Side-chain substitutions in a nanobody against a HicB family antitoxin

The target was a type II toxin-antitoxin system HicB family antitoxin, possibly a single domain of it.

Target sequence: MVDQYSIRIHIEEVENGQYLATSDEIPGLIAQGRTIEEAMEIAHDVARRLLESYKEHGDPLPDGLRRAKPGIDLDIAVTA

Starting nanobody, numbered sequentially: QVQLQESGGGLVQAGGSLRLSCAASGSIFSFMAMGWYRQAPGKLRELVAAITNAGARIYADSVKGRFTISRDNAKNTVYLQMNSLKAEDTAVYYCNANEYRDRVYTQYWGQGTQVTVSS

Modelled complex:
Amino acid sequence: MVDQYSIRIHIEEVENGQYLATSDEIPGLIAQGRTIEEAMEIAHDVARRLLESYKEHGDPLPDGLRRAKPGIDLDIAVTA
Amino acid sequence: QVQLQESGGGLVQAGGSLRLSCAASGSIFSFMAMGWYRQAPGKLRELVAAITNAGARIYADSVKGRFTISRDNAKNTVYLQMNSLKAEDTAVYYCNANEYRDRVYTQYWGQGTQVTVSS
């Protein structure tokens, strides 16, 4: 069984039609994509990398980090 | 190796202004984003402002209209102009820079500079 976490991501349309993802729960998580979907994909990868780094170096996890619930509902952005 | 050095913090009266600087030295790749986080005692570190390599900017709602982020690419320096300062802006301000390349995310943090806003 792997540990899974729930991370709140904020995505905002910024200048030049780009999307910037940030998280209040993981300081330093910043990801930029050409669409909301791309920003989400990069943010997920960045979050995973940061969590792996915390565990590898023995650093404490961010205080606001929550374990994933057994079930979730989400909206996804789709580009066509 | 990349090193980030903040400067410009200090004590200022409410309603006043400060300008923070963060100079990056060393290294090799352009950052995807640089920005500022702050942390008050007993609170989590929060994003204040960030600017991307394309010049796009994002601000926390609490500082919009009062703070301005800018960067000088020739000097690898990011600035935070803080106007109309309030007591709630009191915190240690940290510079952050990050790279995302080939699915490898690397980030760098400065040591922090104290900003204290008095009434």

All structures and binding outcomes here were computed, and none was measured.

1. The mutant with I to H at position 58 and Y to I at position 100 was predicted to bind more weakly than the starting design, the first incumbent. No reliable pose emerged. In CDR2, I58 had rested against target E12 and L20, while Y100 in CDR3 had covered target I42 and V46 and hydrogen-bonded to D45, a bond isoleucine's side chain cannot make.

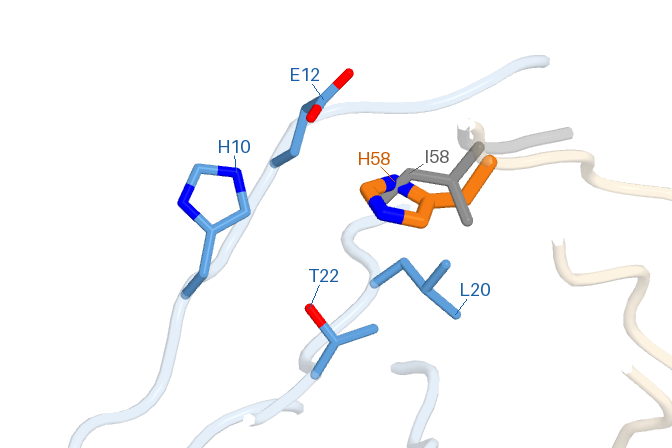
I to H at position 58 near target E12 and L20, with the old side chain gray, the new one orange and target residues blue. The close-ups each come from a single predicted structure, whose polar contacts are dashed; the text counts only contacts that most of the models share.

2. For R to N at position 103 with Y to H at position 105, the prediction was worse binding. These CDR3 residues had gripped a target helix, R103 through a salt bridge to D45 and Y105 by lying against V46 and L50. Lost charge and reduced nonpolar surface may both have mattered, but the mutant could not be placed reliably.

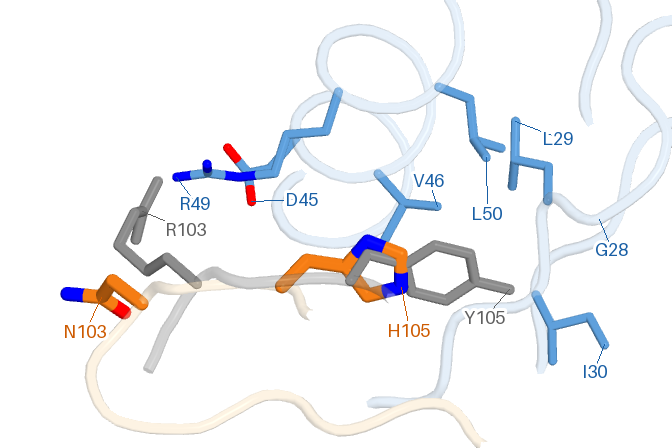
R to N at position 103 and Y to H at position 105, near target D45, V46, R49 and L50.

3. Substituting T to L at position 52 and A to V at position 54 amounted to a predicted upgrade, and this mutant became the incumbent. L52 kept contact with target L20 but gave up threonine's hydrogen bond to Q32. V54 reached target Q18 and Q32, where alanine had only grazed N16. Fuller coverage of the target's strands by CDR2 apparently outweighed lost framework contacts with target P27 and D63.

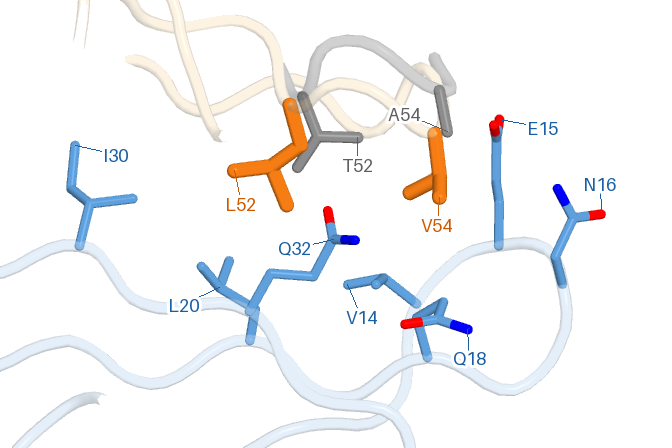
T to L at position 52 and A to V at position 54, near target Q18, L20 and Q32.

4. The mutant with L to I at position 52 and Q to R at position 107 was a stronger predicted binder and replaced the incumbent. I52 touched target Q32 as well as L20. In CDR3, R107 lay against target L50, which glutamine had hardly reached, and hydrogen-bonded to target S53. Binder N53 also gained a backbone hydrogen bond with target Q32. Either substitution could have supplied the benefit.

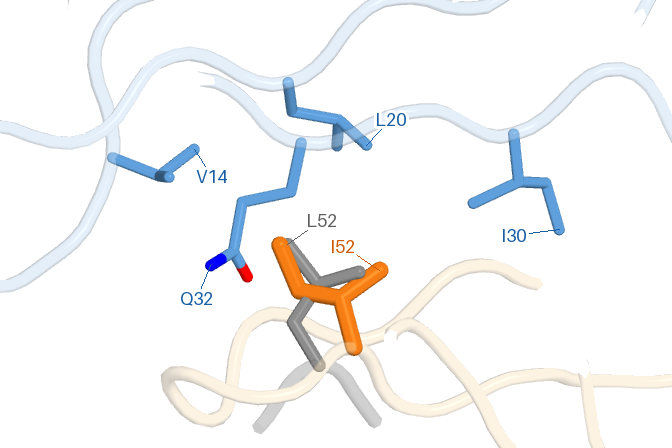
L to I at position 52, near target L20 and Q32.

5. For V to T at position 54 with A to V at position 56, the forecast was much worse binding. T54 hydrogen-bonded to target Q32 but lost valine's contacts with E15 and Q18, and V56 merely touched target V14 as alanine had. Binder N53 lost its backbone bond to target Q32, suggesting that CDR2 sat less snugly.

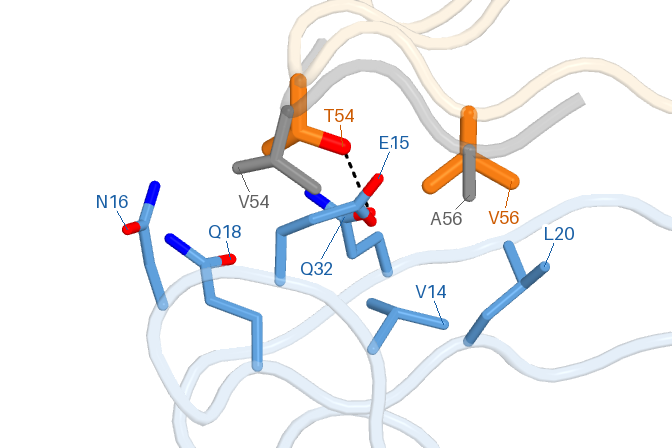
V to T at position 54 and A to V at position 56, near target V14, Q18 and Q32.

6. Changing I to L at position 52 and Y to H at position 100 was a large predicted downgrade. H100 preserved tyrosine's contacts with target I42 and D45, including the hydrogen bond. L52 lost target Q32, as did the backbone bonds from binder positions 53 and 54. Isoleucine's branching may have seated the loop better, although a cost from histidine could not be excluded.

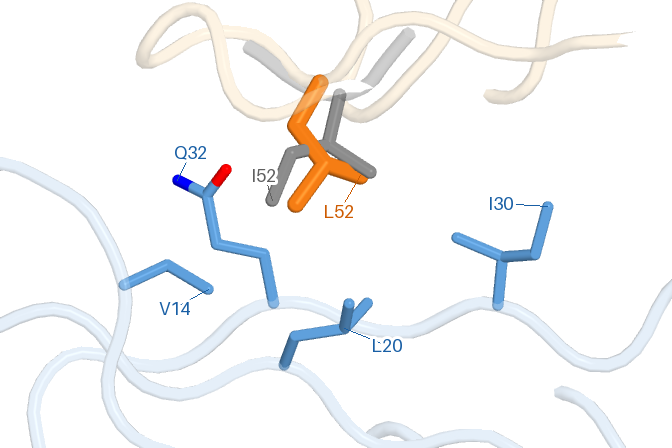
I to L at position 52, near target L20 and Q32.

7. The mutant with R to K at position 103 and Y to F at position 105 was about level with the incumbent in predicted binding and was not kept. R103 had formed salt bridges with target E41 and D45, and lysine retained the one to E41. F105 lay against target V46 and R49 just as tyrosine had, suggesting that the hydroxyl contributed little.

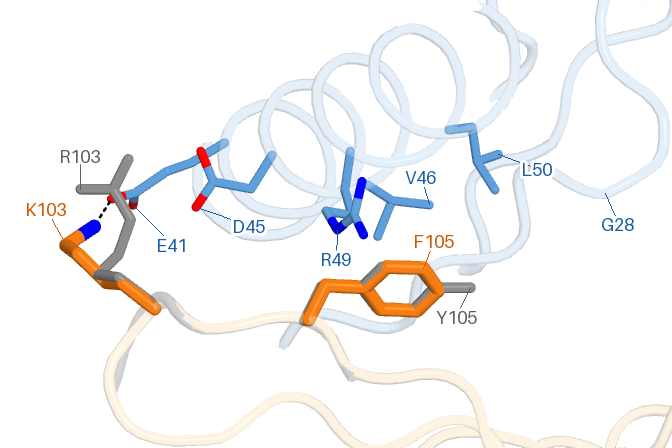
R to K at position 103 and Y to F at position 105, near target E41, D45, V46 and R49.

8. For R to F at position 103 with R to P at position 107, the expectation was much worse binding, with no dependable pose. Phenylalanine could not replace the salt bridges to target E41 and D45. Proline could not donate a hydrogen bond to target S53 and may also have distorted CDR3.

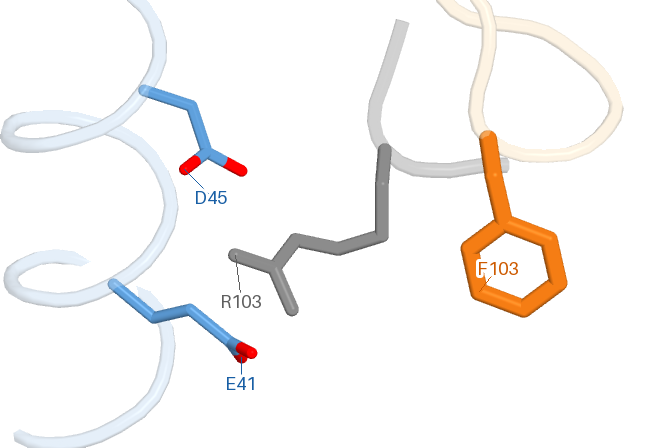
R to F at position 103 near target E41 and D45, with the mutant laid onto the incumbent's pose.

9. Substituting I to Y at position 52 and Y to R at position 100 was a steep predicted downgrade. With no trustworthy pose, the causes remained conjectural. Tyrosine may have been too bulky beside target L20 and Q32, while arginine, though complementary in charge to target D45, offered no aromatic ring to I42.

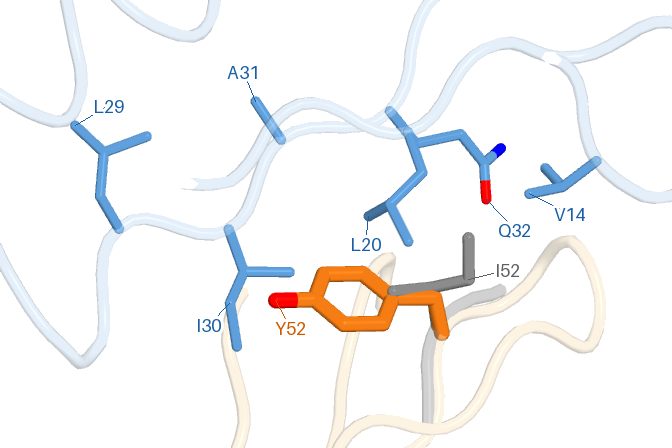
I to Y at position 52 near target L20 and Q32, with the mutant laid onto the incumbent's pose.

10. The mutant with N to L at position 53 and Y to K at position 100 was a far weaker predicted binder and had no settled pose. N53's bond to target Q32 had involved backbone, so leucine might have acted through loop shape. Lysine again put a flexible cation where a ring had covered target I42.

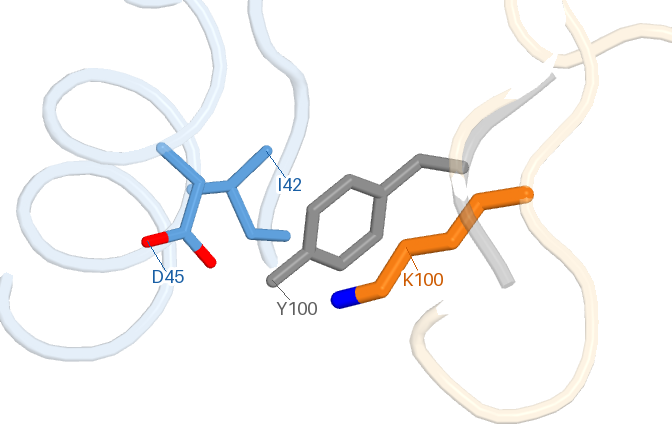
Y to K at position 100 near target I42 and D45, with the mutant laid onto the incumbent's pose.

11. For I to M at position 52 with Y to F at position 105, the prediction was worse binding. Methionine added contacts with target I30 and A31, and F105 added target L50, but binder positions 53 and 54 lost their backbone bonds to target Q32. Since F105 had appeared tolerable in mutant 7, methionine was the likelier cause, its wider reach perhaps displacing the loop.

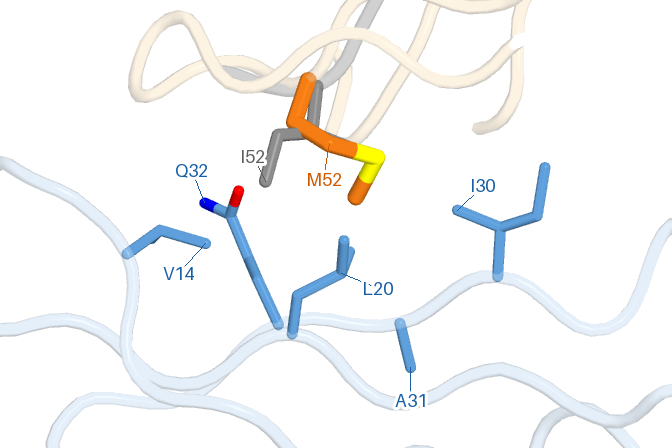
I to M at position 52, near target L20, I30, A31 and Q32.

12. Changing A to G at position 56 and I to L at position 58 was a marked downgrade in predicted binding. Glycine only brushed target V14, which alanine's methyl group had rested on, and L58 kept target L20 but exchanged I30 for E12. The pose shifted and binder N53 lost its bond to target Q32, suggesting that these small contacts helped position the nanobody.

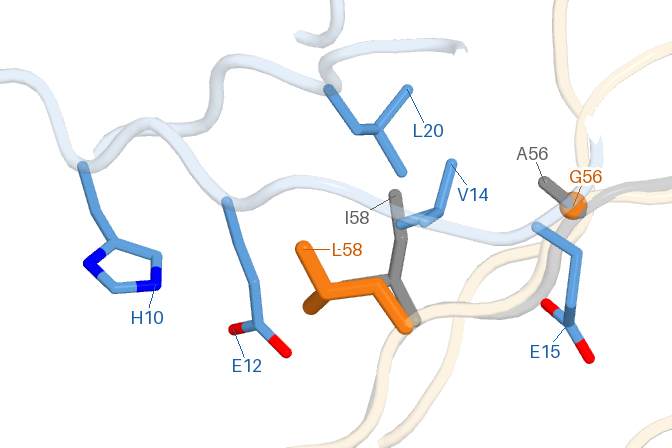
A to G at position 56 and I to L at position 58 near target E12, V14 and L20, with the old binder laid onto the new pose.

13. The mutant with N to D at both positions 53 and 98 was predicted to bind more strongly and became the incumbent. D53 kept the backbone bond to target Q32, and position 98 in CDR3 made no lasting target contact before or after. Binder R107 left target L50 and S53 to hydrogen-bond with the backbone of G28. These contacts did not clearly explain the gain.

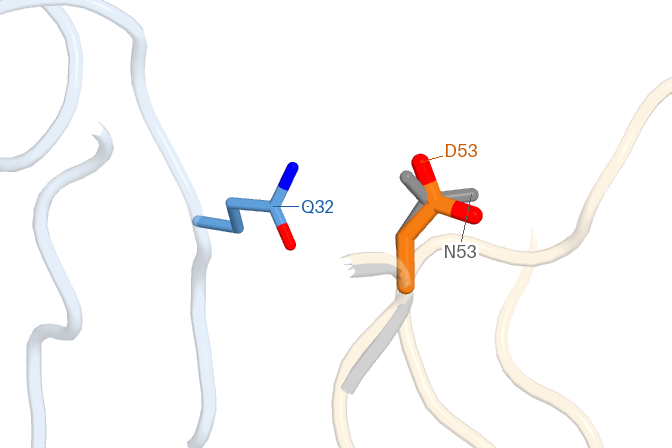
N to D at position 53, beside target Q32.

14. For D to N at position 53 with I to V at position 58, the forecast was little change in binding, and the incumbent stayed. N53 retained the backbone bond to target Q32. V58 kept target L20 but lost isoleucine's contacts with T22 and I30. The tolerated reversion hinted that D98 underlay the preceding gain, though V58 confounded the comparison.

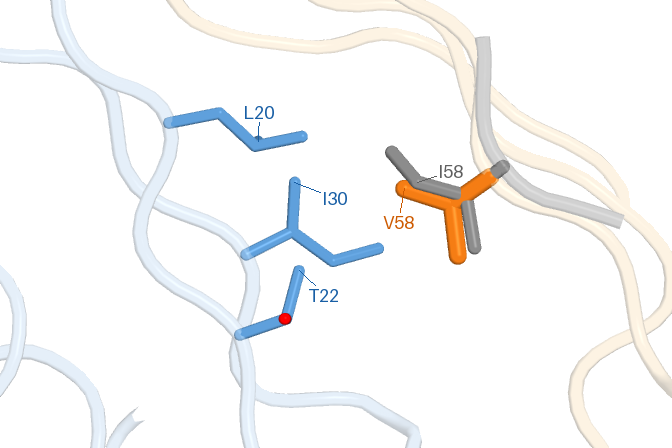
I to V at position 58, near target L20, T22 and I30.

15. Substituting I to Y at position 58 and Y to E at position 100 was a severe predicted downgrade, leaving no credible pose. Tyrosine may have crowded the patch formed by target L20, T22 and I30. Glutamate would have placed a negative charge beside target D45, where Y100 had hydrogen-bonded.

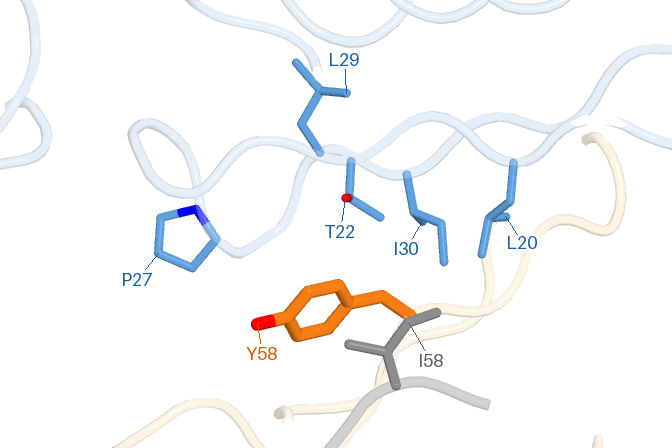
I to Y at position 58, near target L20, T22 and I30.

16. The mutant with M to T at position 32 and A to K at position 56 was a much weaker predicted binder. In CDR1, M32 had spanned target A31 and I42, whereas the shorter threonine held no stable contact. K56 kept target V14 and added L20 and a salt bridge to E12, evidently without making up the deficit.

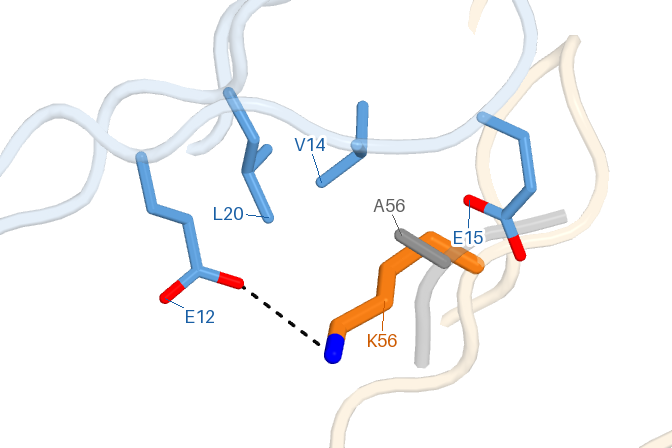
A to K at position 56, near target E12, V14 and L20.

17. For I to S at position 52 with Y to E at position 105, the expectation was much worse binding. Serine hydrogen-bonded to target Q32 but abandoned L20. E105 still touched target V46 and R49, yet formed no salt bridge with the arginine. The pose moved and both CDR2 backbone bonds to target Q32 disappeared, consistent with a need for nonpolar support at one or both sites.

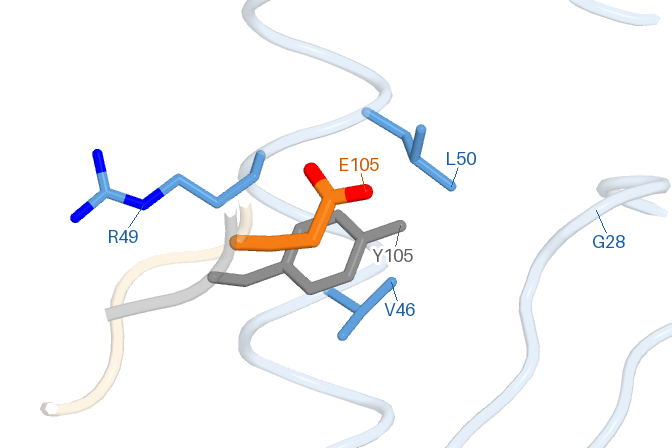
Y to E at position 105, near target V46 and R49.

18. Changing M to L at position 32 and D to T at position 53 was a large predicted downgrade. Binder L32 touched target Q32 instead of A31 and I42, perhaps for lack of methionine's reach. T53 only skimmed target Q32 and lost the backbone bond.

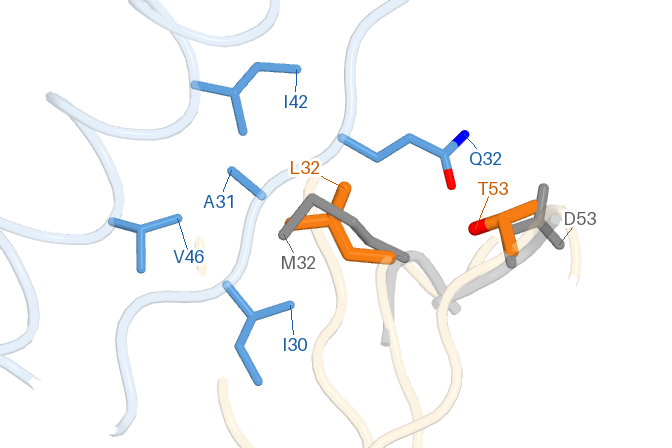
M to L at position 32 and D to T at position 53, near target A31, Q32 and I42.

The best design overall was mutant 13, which differed from the start by I52, D53, V54, D98 and R107. Its predicted binding was far better than the starting design's, and its modelled interface was moderately confident.

Final sequence: QVQLQESGGGLVQAGGSLRLSCAASGSIFSFMAMGWYRQAPGKLRELVAAIIDVGARIYADSVKGRFTISRDNAKNTVYLQMNSLKAEDTAVYYCNADEYRDRVYTRYWGQGTQVTVSS

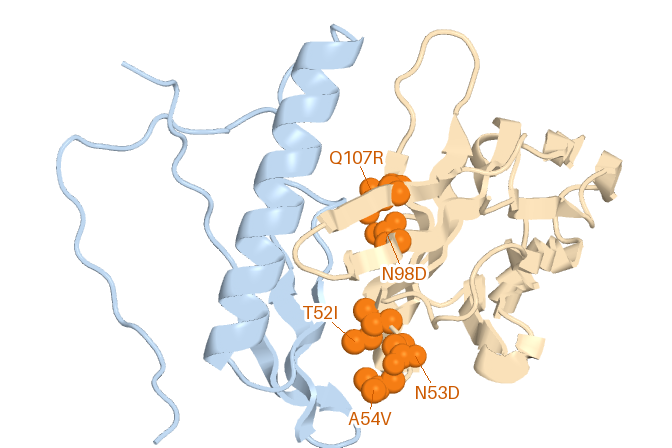
The final complex, with the target pale blue, the binder pale orange and side chains that differ from the start as orange spheres.

Because substitutions came in pairs, single-position preferences remained inferences. Against the target's strands, the predictions favored compact nonpolar side chains in CDR2: I52 on L20 and Q32, V54 on E15, Q18 and Q32, A56 on V14, and I or V at position 58 on L20. They also favored D or N at position 53, with backbone bonds from positions 53 and 54 to target Q32, and a long nonpolar side chain at binder position 32 spanning target A31 and I42.

Along the target's helix, they favored Y100 against I42 and D45, R or K at position 103 facing the acidic E41 and D45, and Y or F at position 105 on V46 and R49. Binder R107 and D98 were worth retaining, though neither effect was isolated. The predictions argued against aromatic bulk at positions 52 and 58, replacing Y100 with a charged residue, removing the positive charge at position 103, and trading nonpolar contact for a new hydrogen bond or salt bridge.